The target is the cell division protein ZapA from Bacteroidota.

Target sequence: MGELSIKIKIIDREYPMRTEASDEERLRTAARLVNEQVSELRKRFGLDDKQDLLAMVAFLSLEEKMRAEEEKSTLERTLARKMSTLDDLISSVLAE

Starting nanobody, numbered sequentially along the chain: EVQLVESGGGLVQAGGSLRLSCVASGINIGFRLMAWYRQPPGNERDWVATILVVFKHYADSVKGRFTVSRDNAKNTLYLQMNSLEPEDTATYYCWDYRTDIWGQGTLVTVSS

The two are predicted to dock like this:
């Protein structure tokens, strides 16, 4: 697949760009999610300042990413322990 | 489990002040988006104040009188309410954006 020319709109500004066709949906989804969160913040809290809105979206997105990385790390440690426990069990059964 | 517990409500005369507290457990309030809402008797829950990191926002009806803040060491969100008016009478709720969890509320009654 070749390159595409697309426009991504964030709040009220359009950003033309070129992208690989395989990335188009991801880019459009990201833009849509940003706009949805901006709309939610405006509606819930009566916020009008675009810089504040984008700053809040940025902090909320980073907090979510940091939490997801922490959960992933915890899961990886848990799986490592479970795999080690299983390996020990298999070894003891085979030794009999 | 996540819990938010409000306290500090009570009866106060118009012109007075109160500080509400919201103690969180099961989460670290850190720099999270959190808010205060209030529900006047017989009415819907209204937004009062929001805090996210350094950003603080207030409903027009409370600007200049109310201040939201937090103490991360105590895992506690505060609402300082000054120059109270009878119209501020409501049950005040603490709310966490990410979990969509509410506290049980604390009643503030402002007498004229």
């Amino acid at each position: 697949m070749g390159e595409l020319s697309i426009k991504i709109k964030i709040i009220d500004r359009e950003y033309p760009m070129r992208t690989e066709a395989s990335d188009e949906e991801r880019l459009r989804t990201a833009a849509r999610l940003v706009n949805e969160q901006v709309s939610e913040l405006r509606k819930r809290f009566g916020l009008d300042d675009k810089q504040d809105l984008l700053a809040m979206v940025a902090f909320l997105s980073l907090e979510e990413k940091m939490r997801a990385e922490e959960e992933k790390s915890t899961l990886e440690r848990t799986l490592a322990r479970k795999m080690s426990t299983l390996d020990d069990l298999i070894s003891s059964v085979l030794a009999e | 489990e996540v819990q938010l517990v409000e306290s500090g409500g009570g009866l106060v005369q118009a012109g007075g002040s109160l500080r509400l507290s919201c103690v969180a457990s099961g989460i670290n309030i850190g720099f999270r988006l959190m808010a205060w809402y209030r529900q006047p008797p017989g009415n819907e829950r209204d937004w009062v104040a929001t805090i996210l990191v350094v950003f603080k926002h207030y409903a027009d009806s409370v600007k200049g009188r109310f201040t939201v803040s937090r103490d991360n060491a105590k895992n506690t969100l505060y609402l300082q309410m000054n120059s109270l008016e009878p119209e501020d009478t409501a049950t005040y709720y603490c709310w966490d954006y990410r979990t969509d969890i509410w506290g049980q509320g604390t009643l503030v009654t402002v007498s004229s």

All structures and binding effects here are computed rather than measured, and may be mistaken.

## Mutant 1: positions 30, 33 and 57

When the binder's glycine 30 is changed to leucine, leucine 33 to phenylalanine and histidine 57 to asparagine, predicted binding is greatly impaired. In the starting design, our first reference, Gly30 makes no consistent contact, Leu33 rests on target Phe45 and Leu60, and His57 on target Leu47. Phenylalanine might crowd its neighbors, but the mutant cannot be placed reliably, so the cause stays open.

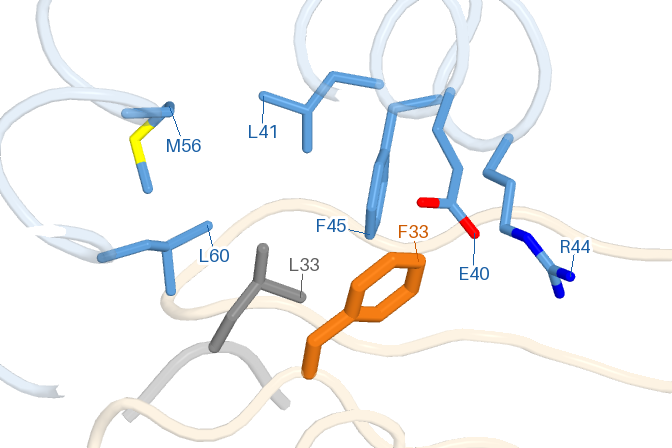
Leucine 33 to phenylalanine near target Phe45, Met56 and Leu60, with the old side chain gray, the new one orange and target residues blue. These views use one predicted model apiece and draw its polar contacts as dashes; the description keeps to bonds found in a majority of the models.

## Mutant 2: position 50

With threonine 50 to valine in place, predicted binding is stronger than for the reference. Both residues sit in CDR2 against target Phe45. Valine keeps threonine's branched shape but replaces its hydroxyl with a methyl, which probably suits the nonpolar ring better. This mutant becomes the reference.

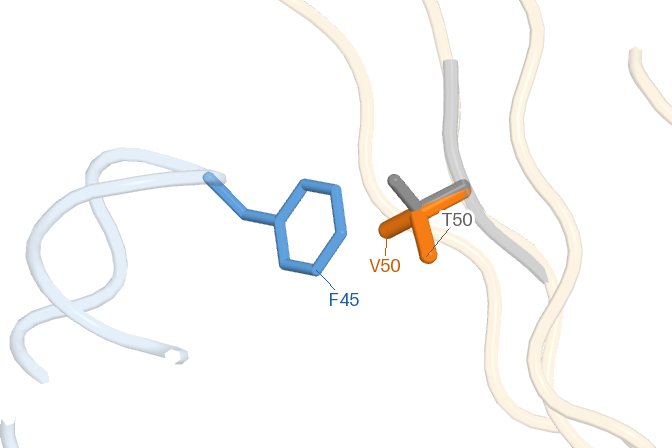
Threonine 50 to valine beside target Phe45.

## Mutant 3: positions 50 and 52

On changing valine 50 to threonine and leucine 52 to proline, the complex is predicted to form far less readily. Val50 meets target Phe45, and Leu52 covers target Met56, Phe59 and Leu60; the mutant has no dependable binding geometry. The loss exceeds what undoing the previous gain would suggest, so proline probably adds harm by shrinking the contact or bending CDR2.

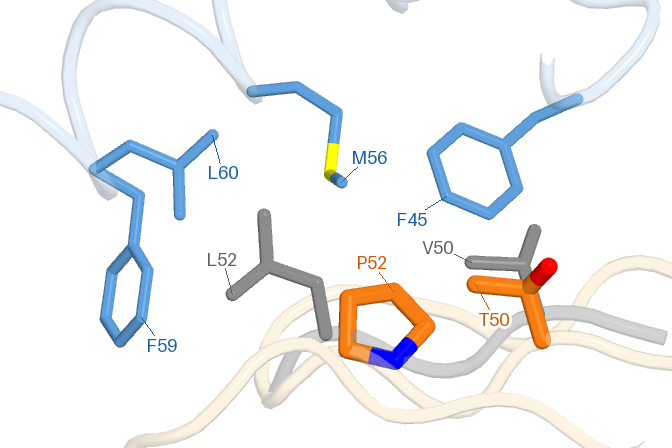
Leucine 52 to proline and valine 50 to threonine, with target Phe45, Met56, Phe59 and Leu60.

## Mutant 4: positions 35, 52 and 57

With alanine 35 to phenylalanine, leucine 52 to methionine and histidine 57 to leucine, the binder is expected to bind much less avidly. In the reference, Ala35 grazes target Phe45, while Leu52 and His57 have the contacts already described. The new contacts are uncertain, and no single substitution can be blamed.

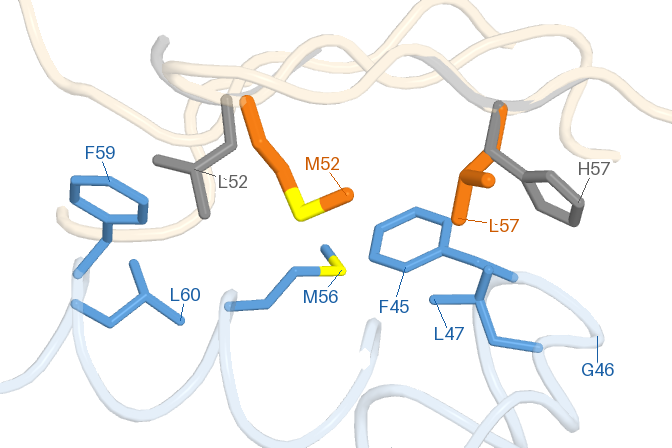
Leucine 52 to methionine and histidine 57 to leucine, overlaid on the reference pose near target Leu47, Met56, Phe59 and Leu60.

## Mutant 5: positions 33, 55 and 98

Leucine 33 to lysine, phenylalanine 55 to tyrosine and arginine 98 to tyrosine send predicted binding sharply down. Leu33 lies among target Phe45, Met56 and Leu60, Phe55 brushes target Asp52 and Met56, and Arg98 forms a salt bridge with target Glu63. Burying lysine's charge and removing that bridge could both be costly, though no trustworthy structure emerges to check either idea.

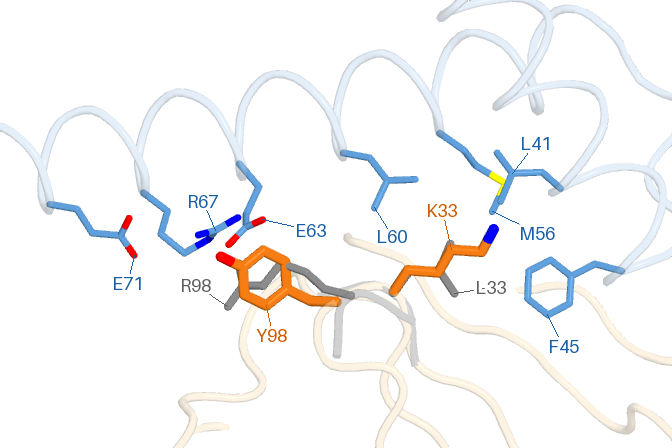
Leucine 33 to lysine and arginine 98 to tyrosine, overlaid on the reference pose near target Phe45, Leu60, Glu63 and Arg67.

## Mutant 6: positions 31, 32 and 57

Under the substitutions phenylalanine 31 to threonine, arginine 32 to serine and histidine 57 to asparagine, predicted binding is improved. In CDR1, position 31 keeps a glancing contact with target Glu63, and position 32 loses its own. Asn57 stays against target Leu47 and adds hydrogen bonds to the backbone of target Phe45 and Gly46. Its compact amide may suit this edge of a target loop, although the gain belongs to the set. All three substitutions enter the reference.

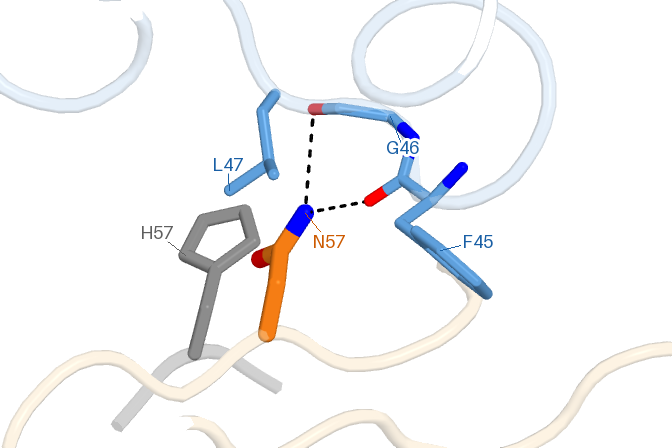
Histidine 57 to asparagine beside target Phe45, Gly46 and Leu47.

## Mutant 7: positions 57 and 98

With asparagine 57 to leucine and arginine 98 to glycine, modelled binding is far weaker than for the reference. Leu57 still meets target Leu47, but its side chain cannot hydrogen-bond to the backbone. In CDR3, Gly98 removes a like-charge pairing with target Arg67, but also the packing against it. Either lost contact could matter.

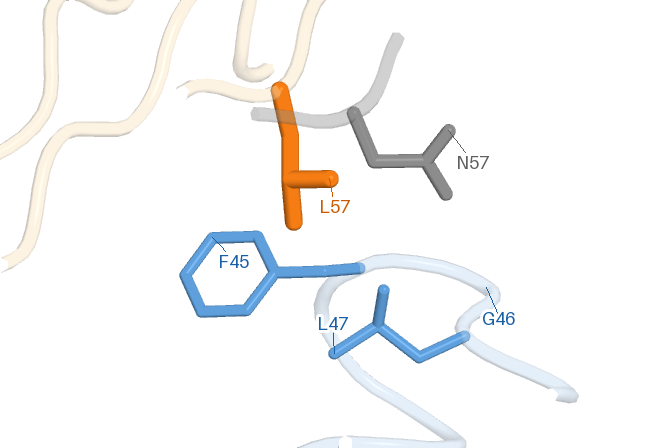
Asparagine 57 to leucine beside target Phe45, Gly46 and Leu47.

## Mutant 8: positions 50 and 57

On changing valine 50 to threonine and asparagine 57 to histidine, the complex is predicted to form less readily. Contacts with target Phe45 and Leu47 persist, but the backbone hydrogen bonds from position 57 disappear and a hydroxyl returns beside the ring. The result agrees with mutant 2, without separating the two effects.

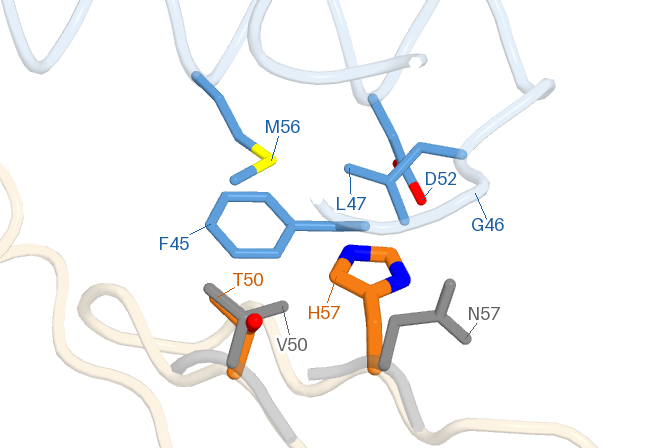
Asparagine 57 to histidine and valine 50 to threonine, with target Phe45, Gly46 and Leu47.

## Mutant 9: positions 52 and 55

With leucine 52 to isoleucine and phenylalanine 55 to leucine, the binder is expected to bind far less avidly. Ile52 retains the contacts with target Met56 and Leu60. Leu55 still reaches target Asp52 and Met56, but no longer target Ala55. A broad ring may cover this helix better, and isoleucine's earlier branching may fit less well: being hydrophobic does not make side chains interchangeable.

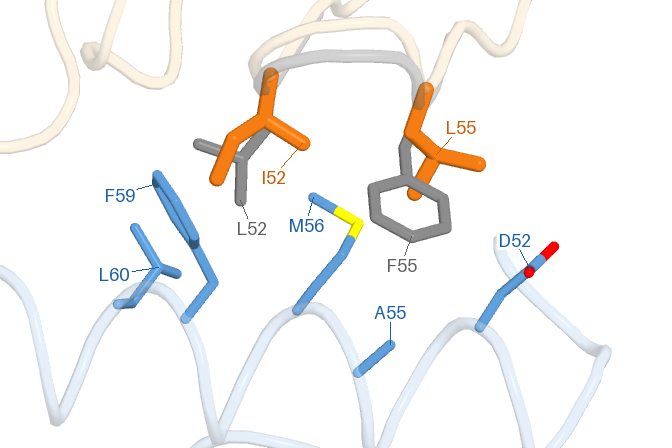
Phenylalanine 55 to leucine and leucine 52 to isoleucine, with target Asp52, Ala55, Met56 and Leu60.

## Mutant 10: positions 50 and 55

Valine 50 to serine and phenylalanine 55 to histidine take computed binding far below the reference. The original residues lie on target Phe45 and on target Asp52, Ala55 and Met56, respectively. Smaller, more polar replacements plausibly cover these largely nonpolar surfaces poorly, but the mutant's position on the target is unresolved.

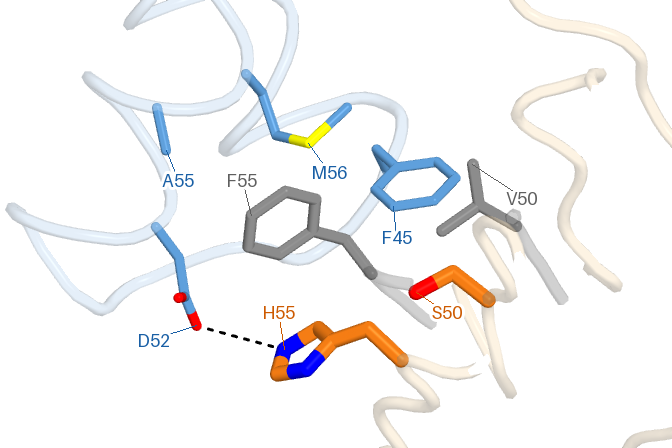
Phenylalanine 55 to histidine and valine 50 to serine, with target Phe45, Asp52, Ala55 and Met56.

## Mutant 11: positions 52 and 53

Under leucine 52 to isoleucine and valine 53 to tyrosine, predicted binding is impaired. Tyr53 settles against target Phe59, which valine only skims. Ile52 keeps target Leu60 but exchanges target Met56 for Phe59. Elsewhere, the binder's framework Tyr37 loses its hydrogen bond to target Arg44, suggesting that added local contact comes with a wider shift.

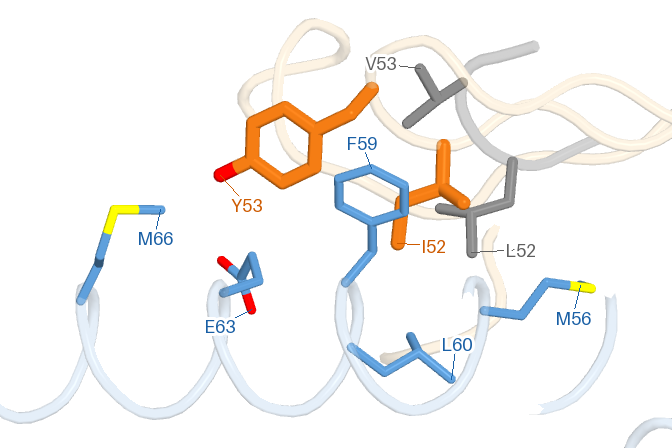
Leucine 52 to isoleucine and valine 53 to tyrosine, with target Met56, Phe59 and Leu60.

## Mutant 12: positions 31 and 55

With threonine 31 to leucine and phenylalanine 55 to tryptophan in place, predicted binding is stronger than for the reference. Leu31 turns a marginal contact with target Glu63 into firmer packing. Trp55 keeps the contacts with target Asp52, Ala55 and Met56 and adds a hydrogen bond to that aspartate; its ring offers an NH donor that phenylalanine lacks. Either substitution may contribute, and both are carried forward.

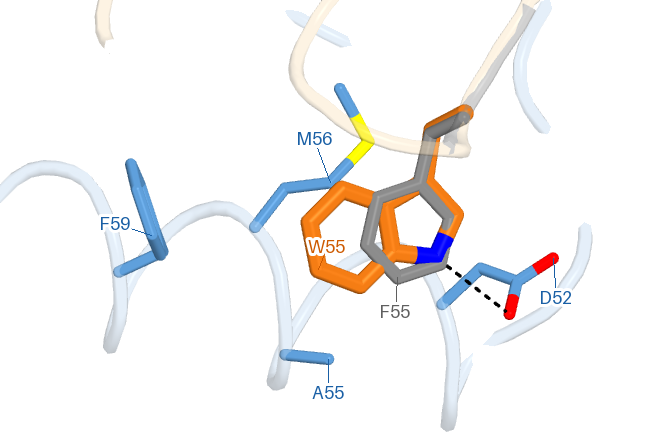
Phenylalanine 55 to tryptophan beside target Asp52, Ala55, Met56 and Phe59.

## Mutant 13: position 57

On changing asparagine 57 to aspartate, the complex is predicted to form far less readily. The hydrogen bonds to the backbone of target Phe45 and Gly46 vanish, and target Leu47 is scarcely reached. Aspartate has asparagine's shape, but it is charged and lacks the amide's donor, so it probably cannot partner backbone carbonyls. Binder Trp55 also parts from target Asp52. New packing, by Leu33 on target Met56 and Tyr97 on target Leu41 and Leu60, does not compensate.

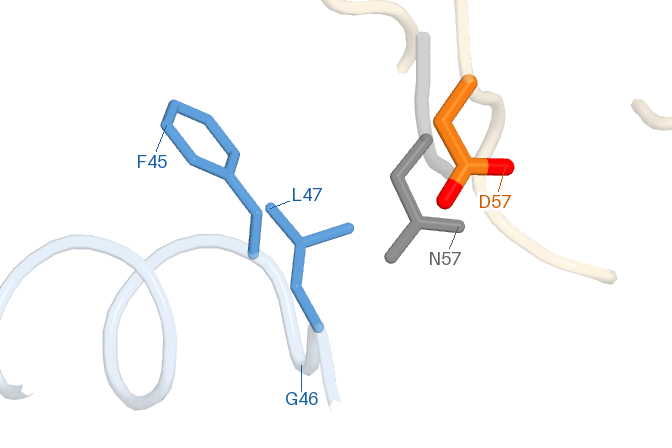
Asparagine 57 to aspartate beside target Phe45, Gly46 and Leu47.

## Mutant 14: positions 50, 52 and 97

With valine 50 to asparagine, leucine 52 to methionine and tyrosine 97 to aspartate, the binder is expected to bind much less avidly. Val50 and Leu52 supply hydrophobic contacts, while Tyr97 in CDR3 hydrogen-bonds to target Gln37 and Glu40. Aspartate could repel that glutamate, and asparagine may suit target Phe45 poorly. Without a credible model of the complex, both remain conjectures.

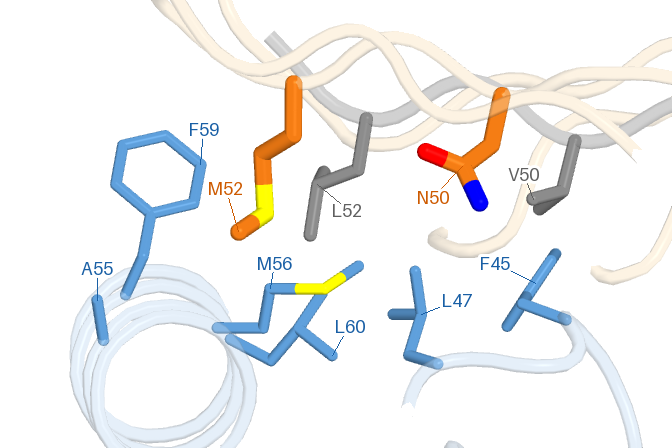
Leucine 52 to methionine and valine 50 to asparagine, with target Phe45, Met56, Phe59 and Leu60.

## Mutant 15: position 57

Asparagine 57 to histidine brings predicted binding down from the reference. Here histidine keeps both the backbone hydrogen bonding to target Phe45 and Gly46 and the contact with target Leu47, and binder Ala35 gains packing against target Phe45. This isolates a preference for asparagine that the contacts do not explain.

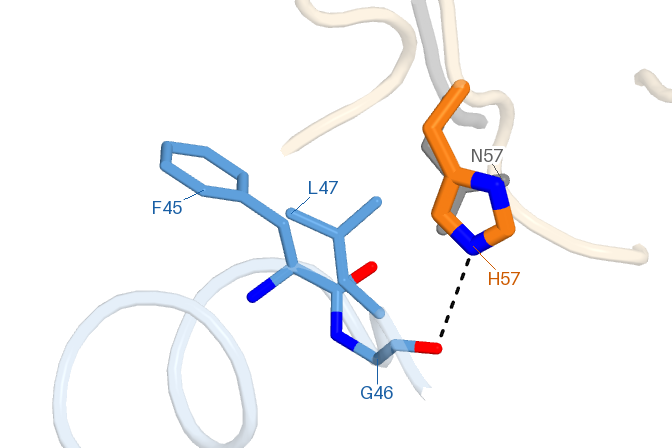
Asparagine 57 to histidine beside target Phe45, Gly46 and Leu47.

## Mutant 16: positions 31 and 53

Under leucine 31 to valine and valine 53 to threonine, predicted binding is greatly impaired. Val31 keeps target Glu63 and also reaches target Phe59, which position 53 continues to contact. Threonine's hydroxyl may be unwelcome beside that ring, but the contacts hardly account for so large a loss.

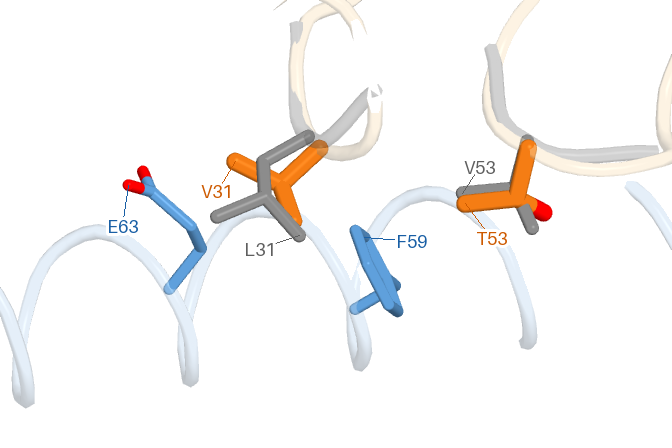
Leucine 31 to valine and valine 53 to threonine, with target Phe59 and Glu63.

## What the target asks of a binder

Mutant 12 is the best design overall, differing from the start by Leu31, Ser32, Val50, Trp55 and Asn57. Its predicted binding is far better than the starting design's, with moderate confidence in the modelled interface.

Final sequence: EVQLVESGGGLVQAGGSLRLSCVASGINIGLSLMAWYRQPPGNERDWVAVILVVWKNYADSVKGRFTVSRDNAKNTLYLQMNSLEPEDTATYYCWDYRTDIWGQGTLVTVSS

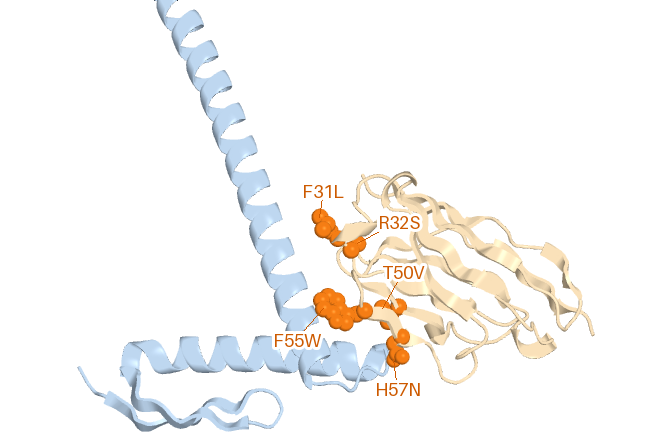
The whole final complex, with the target pale blue, the binder pale orange and side chains that differ from the start as orange spheres.

The predictions favor close nonpolar coverage of the target's helical surface. Binder Leu33, Trp47, Val50 and Trp95 gather around target Phe45, with valine preferred to threonine at 50. Leu52 spans target Met56, Phe59 and Leu60, and Val53 adds contact with target Phe59.

Around this core, they favor well-placed hydrogen-bonding groups, most clearly the neutral amide of Asn57 against the target backbone. A large aromatic donor at 55 is favored together with leucine at 31. The best design also retains Tyr37 against target Arg44, Tyr97 against target Gln37 and Glu40, and Arg98 against target Arg67.

The predictions disfavor histidine and especially aspartate at binder position 57. With less certainty, because the substitutions come in groups, they also argue against polar or charged residues in the hydrophobic core, smaller side chains at 55, and proline, methionine or isoleucine in place of Leu52.